# Mutations in a nanobody directed at a DUF6916 family protein

The target was a DUF6916 family protein from Gammaproteobacteria.

Target sequence: MAELPTHAAFESQLNNTFEVQYDPEKPPEILTLKHISEISSIGGGFAGYGMTFVAPLAEGYLMQKQWPMKNDTLGEFSLFLVPGGPKEDSFEYNATLTFKQS

Starting nanobody, numbered sequentially along the chain: QVQLVESGGGLVQAGGSLRLSCAASGRTFSINAIGWFRQAPGKEREIVGAIFLYFDGTYYADSVRGRVTISRDYAQNTVYLQMNSLKPEDTAVYYCAADLNDRVFFEGREEDYNYWGQGTQVTVSS

All structures and outcomes described here were computed rather than measured.

1. The N32→L mutant, modelled with the target, appeared to bind far more weakly than the starting design. N32, in CDR1, had rested against the target's loop residue M63. Leucine might seem a natural partner for methionine, but no reliable pose emerged for the mutant, so the loss could not be traced to particular contacts.

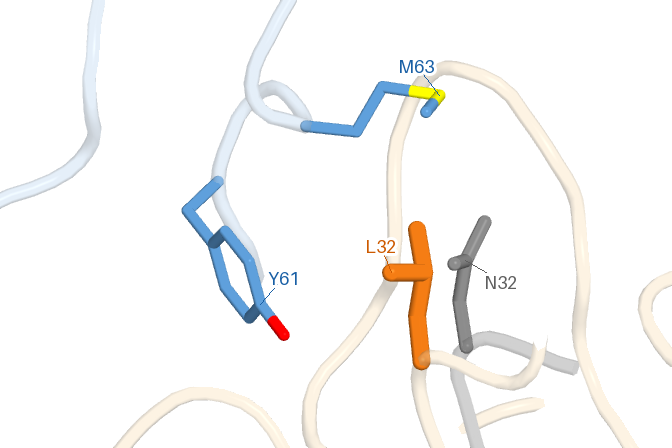
Binder mutation N32→L beside target Y61 and M63, with the old side chain in gray, the new one in orange and target residues in blue. Here and below, any dashes link polar atoms that lie close in one sampled model; the discussion ignores those that don't recur across predictions.

2. For binding to the target, F105→R was predicted to be beneficial. Both side chains at this CDR3 position lay against target E59, an acidic loop residue that plausibly suited arginine. Elsewhere, binder F55 gained contact with target G84 and G85, while binder Y54 and V104 lost touch with M63, so the benefit may not have been purely local. The mutant became the incumbent.

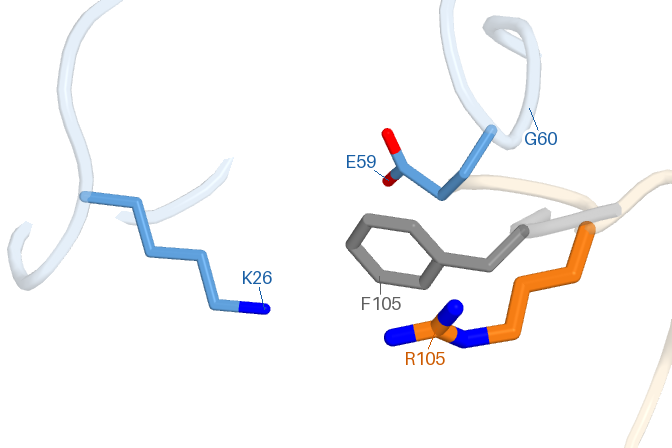
Binder mutation F105→R with target K26, E59 and G60.

3. The computed outcome of D102→T in CDR3 was essentially no change in engagement. Threonine gave up the salt bridge to target K65, but preserved the backbone hydrogen bond to M63 and the contact with W67, and added packing against M63. The charge pair seemed replaceable. The incumbent was retained.

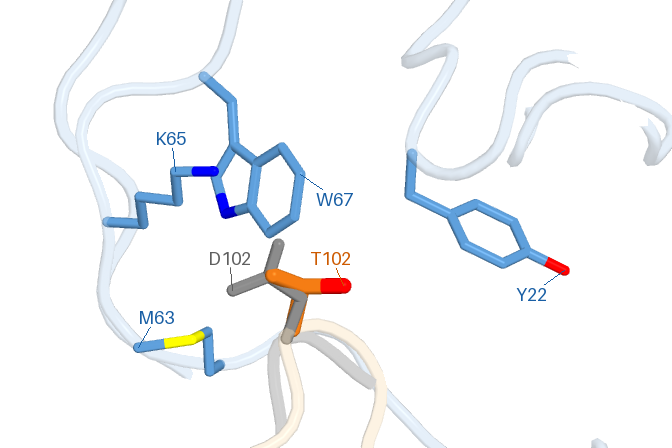
Binder mutation D102→T with target Y22, M63, K65 and W67.

4. The modelled V104→I mutant seemed to bind no differently from the incumbent and was not adopted. Like valine, isoleucine at this CDR3 position lay against target Y61 and hydrogen-bonded to its backbone. It also reached M63, as did binder D102. The extra methylene was evidently accommodated without reward.

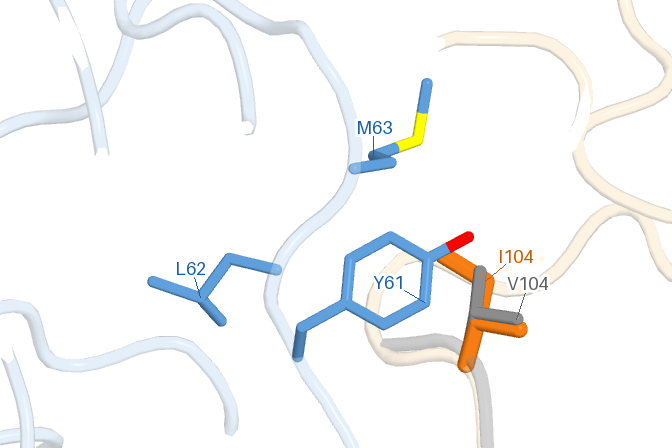
Binder mutation V104→I with target Y61, L62 and M63.

5. For predicted binding, R105→G was severely detrimental, and the incumbent stood. Arginine had lain against target E59, whereas glycine only grazed E59 and G60. A new contact between binder F106 and target A58 did not compensate. Removing the side chain probably cost packing and may also have loosened CDR3.

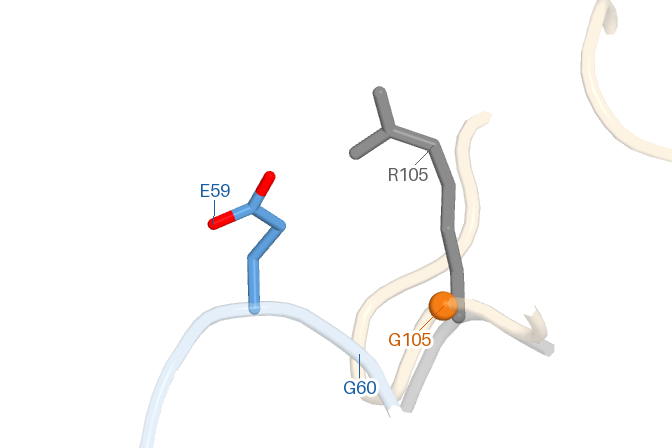
Binder mutation R105→G with target E59 and G60.

6. The predicted outcome of R103→W in CDR3 was improved engagement. Arginine had formed salt bridges with target E29 and E59, hydrogen-bonded to the G60 backbone and touched Y22. Tryptophan exchanged the polar bonds for broad contact with Y22, E29 and the stretch from A58 to L62, suggesting that this surface favored coverage by a large ring over charge pairing. Binder V104 regained target M63, although F106 lost L57 and R105 came near the like-charged target K26. This mutant became the incumbent.

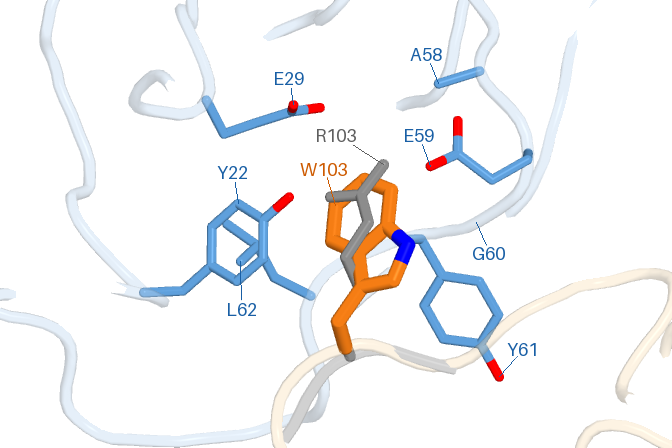
Binder mutation R103→W with target Y22, E29 and A58 through L62.

7. In the model, the F52→I mutant appeared to be a weaker binder and was set aside. Either residue at this CDR2 position touched target Y61, but binder N32 lost M63 and F55 lost P86. Binder Y54 traded packing against target Q64 for hydrogen bonds to Q64 and the P83 backbone. The phenylalanine ring may have helped to position its neighbors.

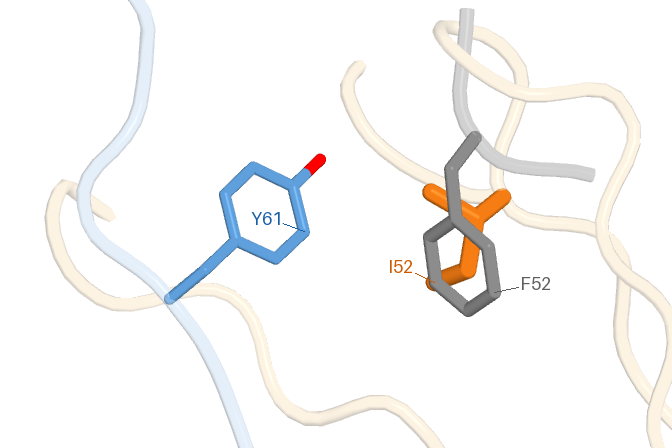
Binder mutation F52→I with target Y61.

8. For binding, W103→M was computed to be detrimental. Methionine still reached target Y22, G60, Y61 and L62, but not E29, A58 or E59. Binder F106 picked up L57 and A58, while V104 lost M63. A slender, flexible hydrophobic chain apparently could not replace the broad indole, and tryptophan stayed.

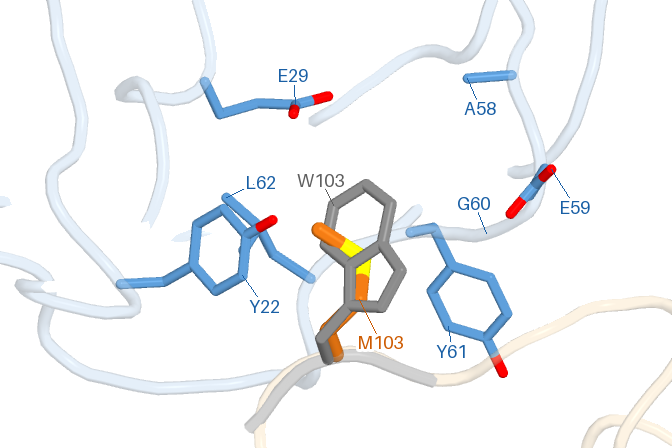
Binder mutation W103→M with target Y22, E29 and A58 through L62.

9. The modelled outcome of F55→L in CDR2 was no appreciable change in engagement. Phenylalanine had covered target Y61, F91 and the strand from P83 to P86. Leucine held all of these except P86, and binder Y54 slipped away from Q64. This largely nonpolar patch did not seem to require an aromatic partner. The incumbent was kept.

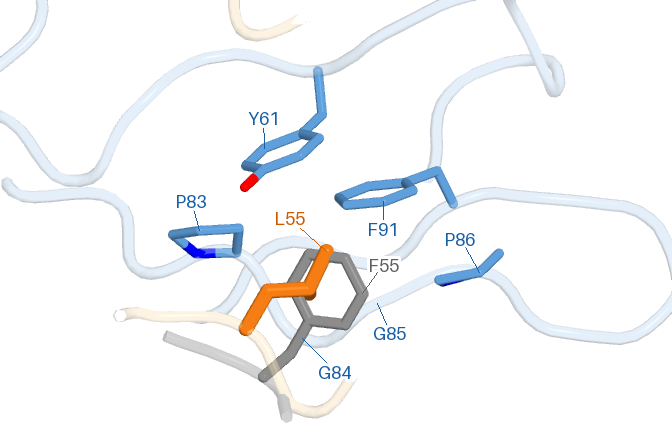
Binder mutation F55→L with target Y61, P83 through P86 and F91.

10. The N32→F mutant was predicted to bind far more weakly and was discarded. Phenylalanine still touched target M63, and binder V104 lost its own contact there, a change too modest to explain the result. Together with the leucine mutant, it suggested that position 32 did not tolerate added hydrophobic bulk.

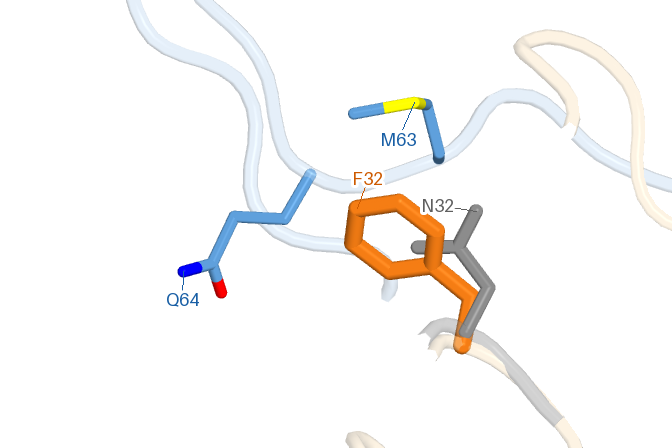
Binder mutation N32→F with target M63 and Q64.

11. For predicted binding, R105→Y was neutral, and arginine remained. Tyrosine maintained contact with target E59 and removed the like-charge approach to K26. A positive charge was therefore apparently unnecessary. Given the earlier results with phenylalanine and glycine, a sizeable side chain with a polar end seemed the best description of what suited this position.

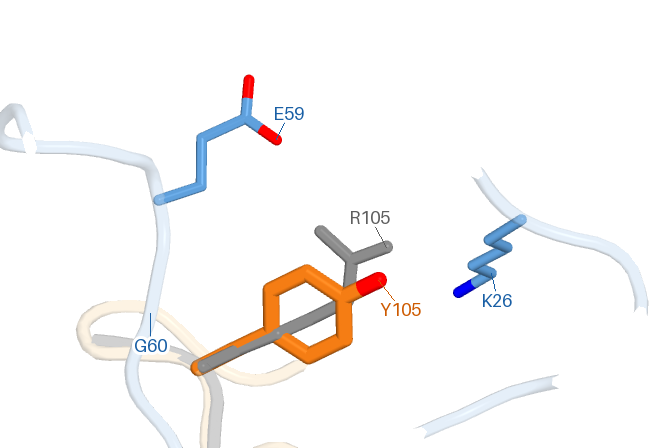
Binder mutation R105→Y with target K26, E59 and G60.

12. The computed outcome of D102→G was a loss of engagement, leaving the incumbent in place. The backbone hydrogen bond to target M63 survived, but both the K65 salt bridge and the W67 contact disappeared. Since threonine had managed without the salt bridge, the likelier causes were lost packing and the flexibility of glycine.

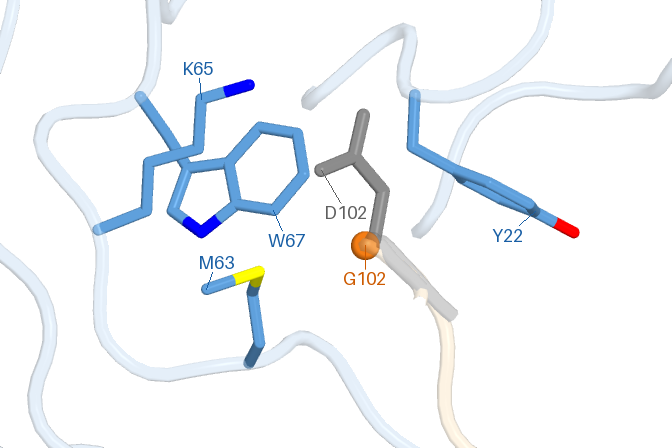
Binder mutation D102→G with target Y22, M63, K65 and W67.

13. The modelled F106→I mutant appeared to bind about as well as the incumbent, which was retained. Isoleucine at this CDR3 position preserved the backbone hydrogen bond to target E59 and the contacts with E59 and Y61, but fell short of G60 and F91. Binder R105 no longer lay close to target K26, which may have offset the smaller footprint.

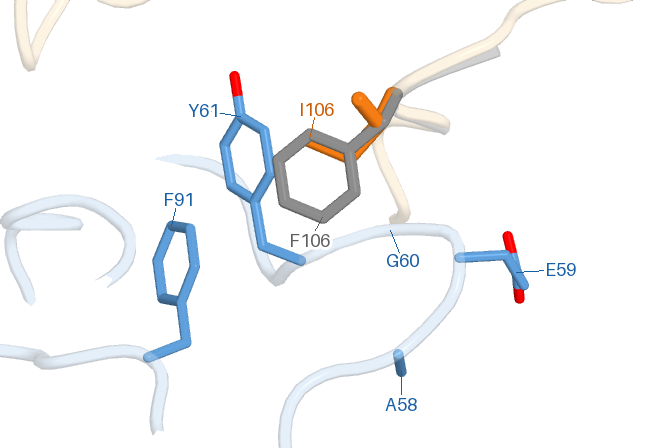
Binder mutation F106→I with target A58 through Y61 and F91.

14. For binding to the target, Y54→D in CDR2 was predicted to be beneficial. Tyrosine had touched target Q64 and P83, whereas aspartate touched only P83 and formed no new bond. The contacts did not explain the gain, although the ring may have been awkward to accommodate. The mutant became the incumbent.

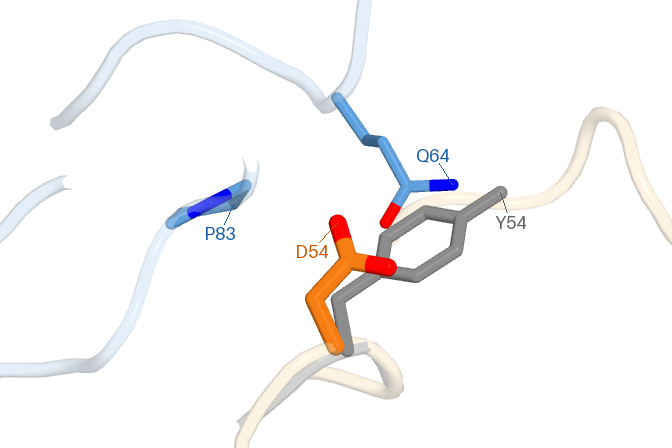
Binder mutation Y54→D with target Q64 and P83.

15. The predicted outcome of D54→S was essentially unchanged engagement, and aspartate stayed. Serine made the same contact with target P83. Because a neutral residue served as well, the advantage over tyrosine probably came from small size rather than negative charge.

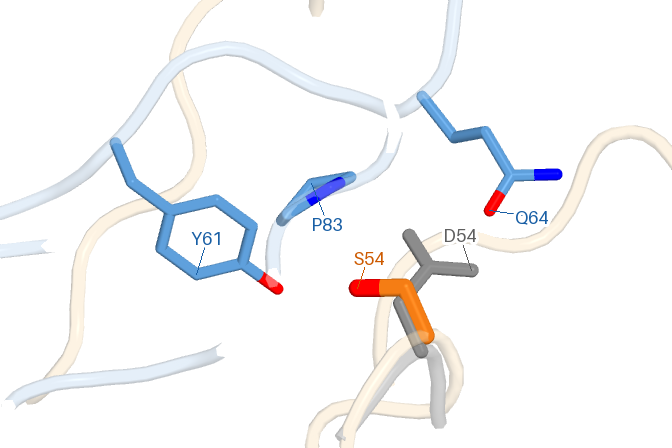
Binder mutation D54→S with target Y61, Q64 and P83.

16. The V104→E mutant, as modelled, was a far weaker binder and was rejected. Valine had lain against target Y61 and M63, with a backbone hydrogen bond to Y61. In a shifted pose, glutamate instead formed a salt bridge with K65 and took over the M63 backbone bond from binder D102. Binder N32 and D54 lost their contacts, while binder I47, F52 and Y59 met target E59, P86 and A58, respectively. A charge was apparently incompatible with valine's nonpolar site.

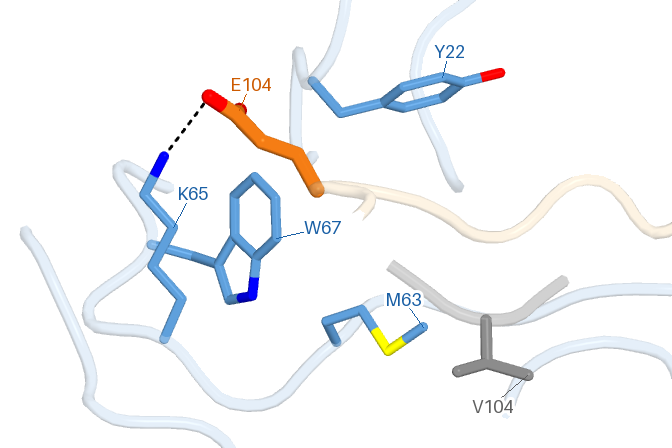
Binder mutation V104→E with target Y22, M63, K65 and W67, the old binder being superimposed on the new pose.

17. For computed binding, V104→Y was severely detrimental, so valine was kept. Tyrosine preserved the Y61 backbone bond and the contacts with target Y61 and M63, and binder D102 gained packing against M63. However, binder W103 lost target E29 and A58. The larger ring may have disturbed the seating of the adjacent tryptophan.

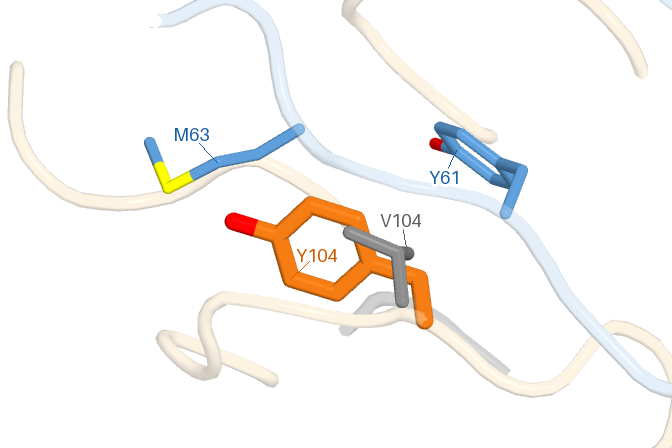
Binder mutation V104→Y with target Y61 and M63.

18. The predicted outcome of F106→I, now in the D54 background, was again no real change in engagement. Isoleucine held target E59 and Y61, including the E59 backbone bond, and relinquished G60 and F91. Binder D54 gained a hydrogen bond to the target's Q64 backbone. The ring's extra reach again seemed dispensable, but the incumbent stood.

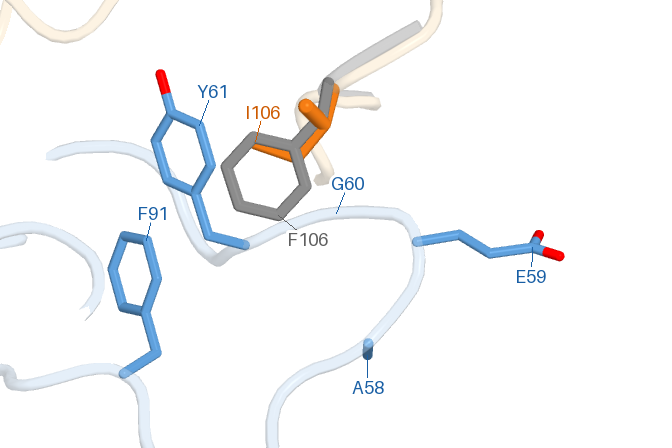
Binder mutation F106→I with target A58 through Y61 and F91.

19. The modelled D102→I mutant seemed no different as a binder and was not adopted. Isoleucine lost the salt bridge to target K65, but kept the M63 backbone bond and nestled against Y22, M63 and W67. Binder D54 gained a bond to the Q64 backbone and F106 reached L57, while F55 lost P83. As with threonine, packing apparently substituted for charge pairing.

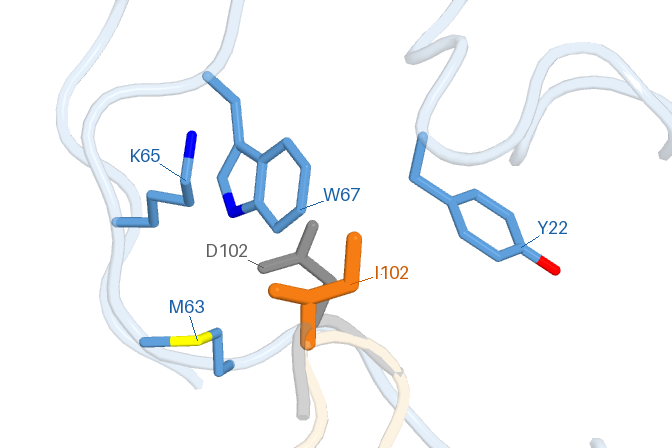
Binder mutation D102→I with target Y22, M63, K65 and W67.

The best design overall was Y54→D/R103→W/F105→R. It was predicted to bind far better than the starting nanobody, with a confidently modelled interface in which binder R105 formed a salt bridge with target E59.

Final sequence: QVQLVESGGGLVQAGGSLRLSCAASGRTFSINAIGWFRQAPGKEREIVGAIFLDFDGTYYADSVRGRVTISRDYAQNTVYLQMNSLKPEDTAVYYCAADLNDWVRFEGREEDYNYWGQGTQVTVSS

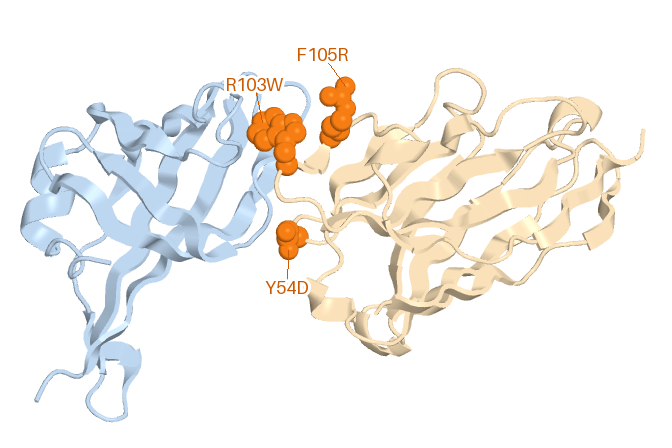
The final complex, with the target in pale blue, the binder in pale orange and side chains that differ from the start as orange spheres.

The predictions favored a CDR3 laid along the target's E59 to M63 segment, with backbone hydrogen bonds from binder positions 102, 104 and 106 to M63, Y61 and E59. Position 103 did best with a broad aromatic, tryptophan, and 104 with a compact hydrophobic residue, valine or isoleucine. Position 105 favored a large side chain with a polar end, arginine or tyrosine. At 102, aspartate, threonine and isoleucine, all reaching target W67, served alike, as did phenylalanine and isoleucine at 106.

Outside CDR3, the models favored asparagine at binder position 32 beside target M63, phenylalanine at 52 against Y61, a small polar residue at 54 near P83, and phenylalanine or leucine at 55 over the patch around Y61 and F91. They argued most strongly against hydrophobic bulk at 32, an acidic or large aromatic residue at 104, and glycine at 105. Glycine at 102, methionine at 103, isoleucine at 52 and tyrosine at 54 were also disfavored.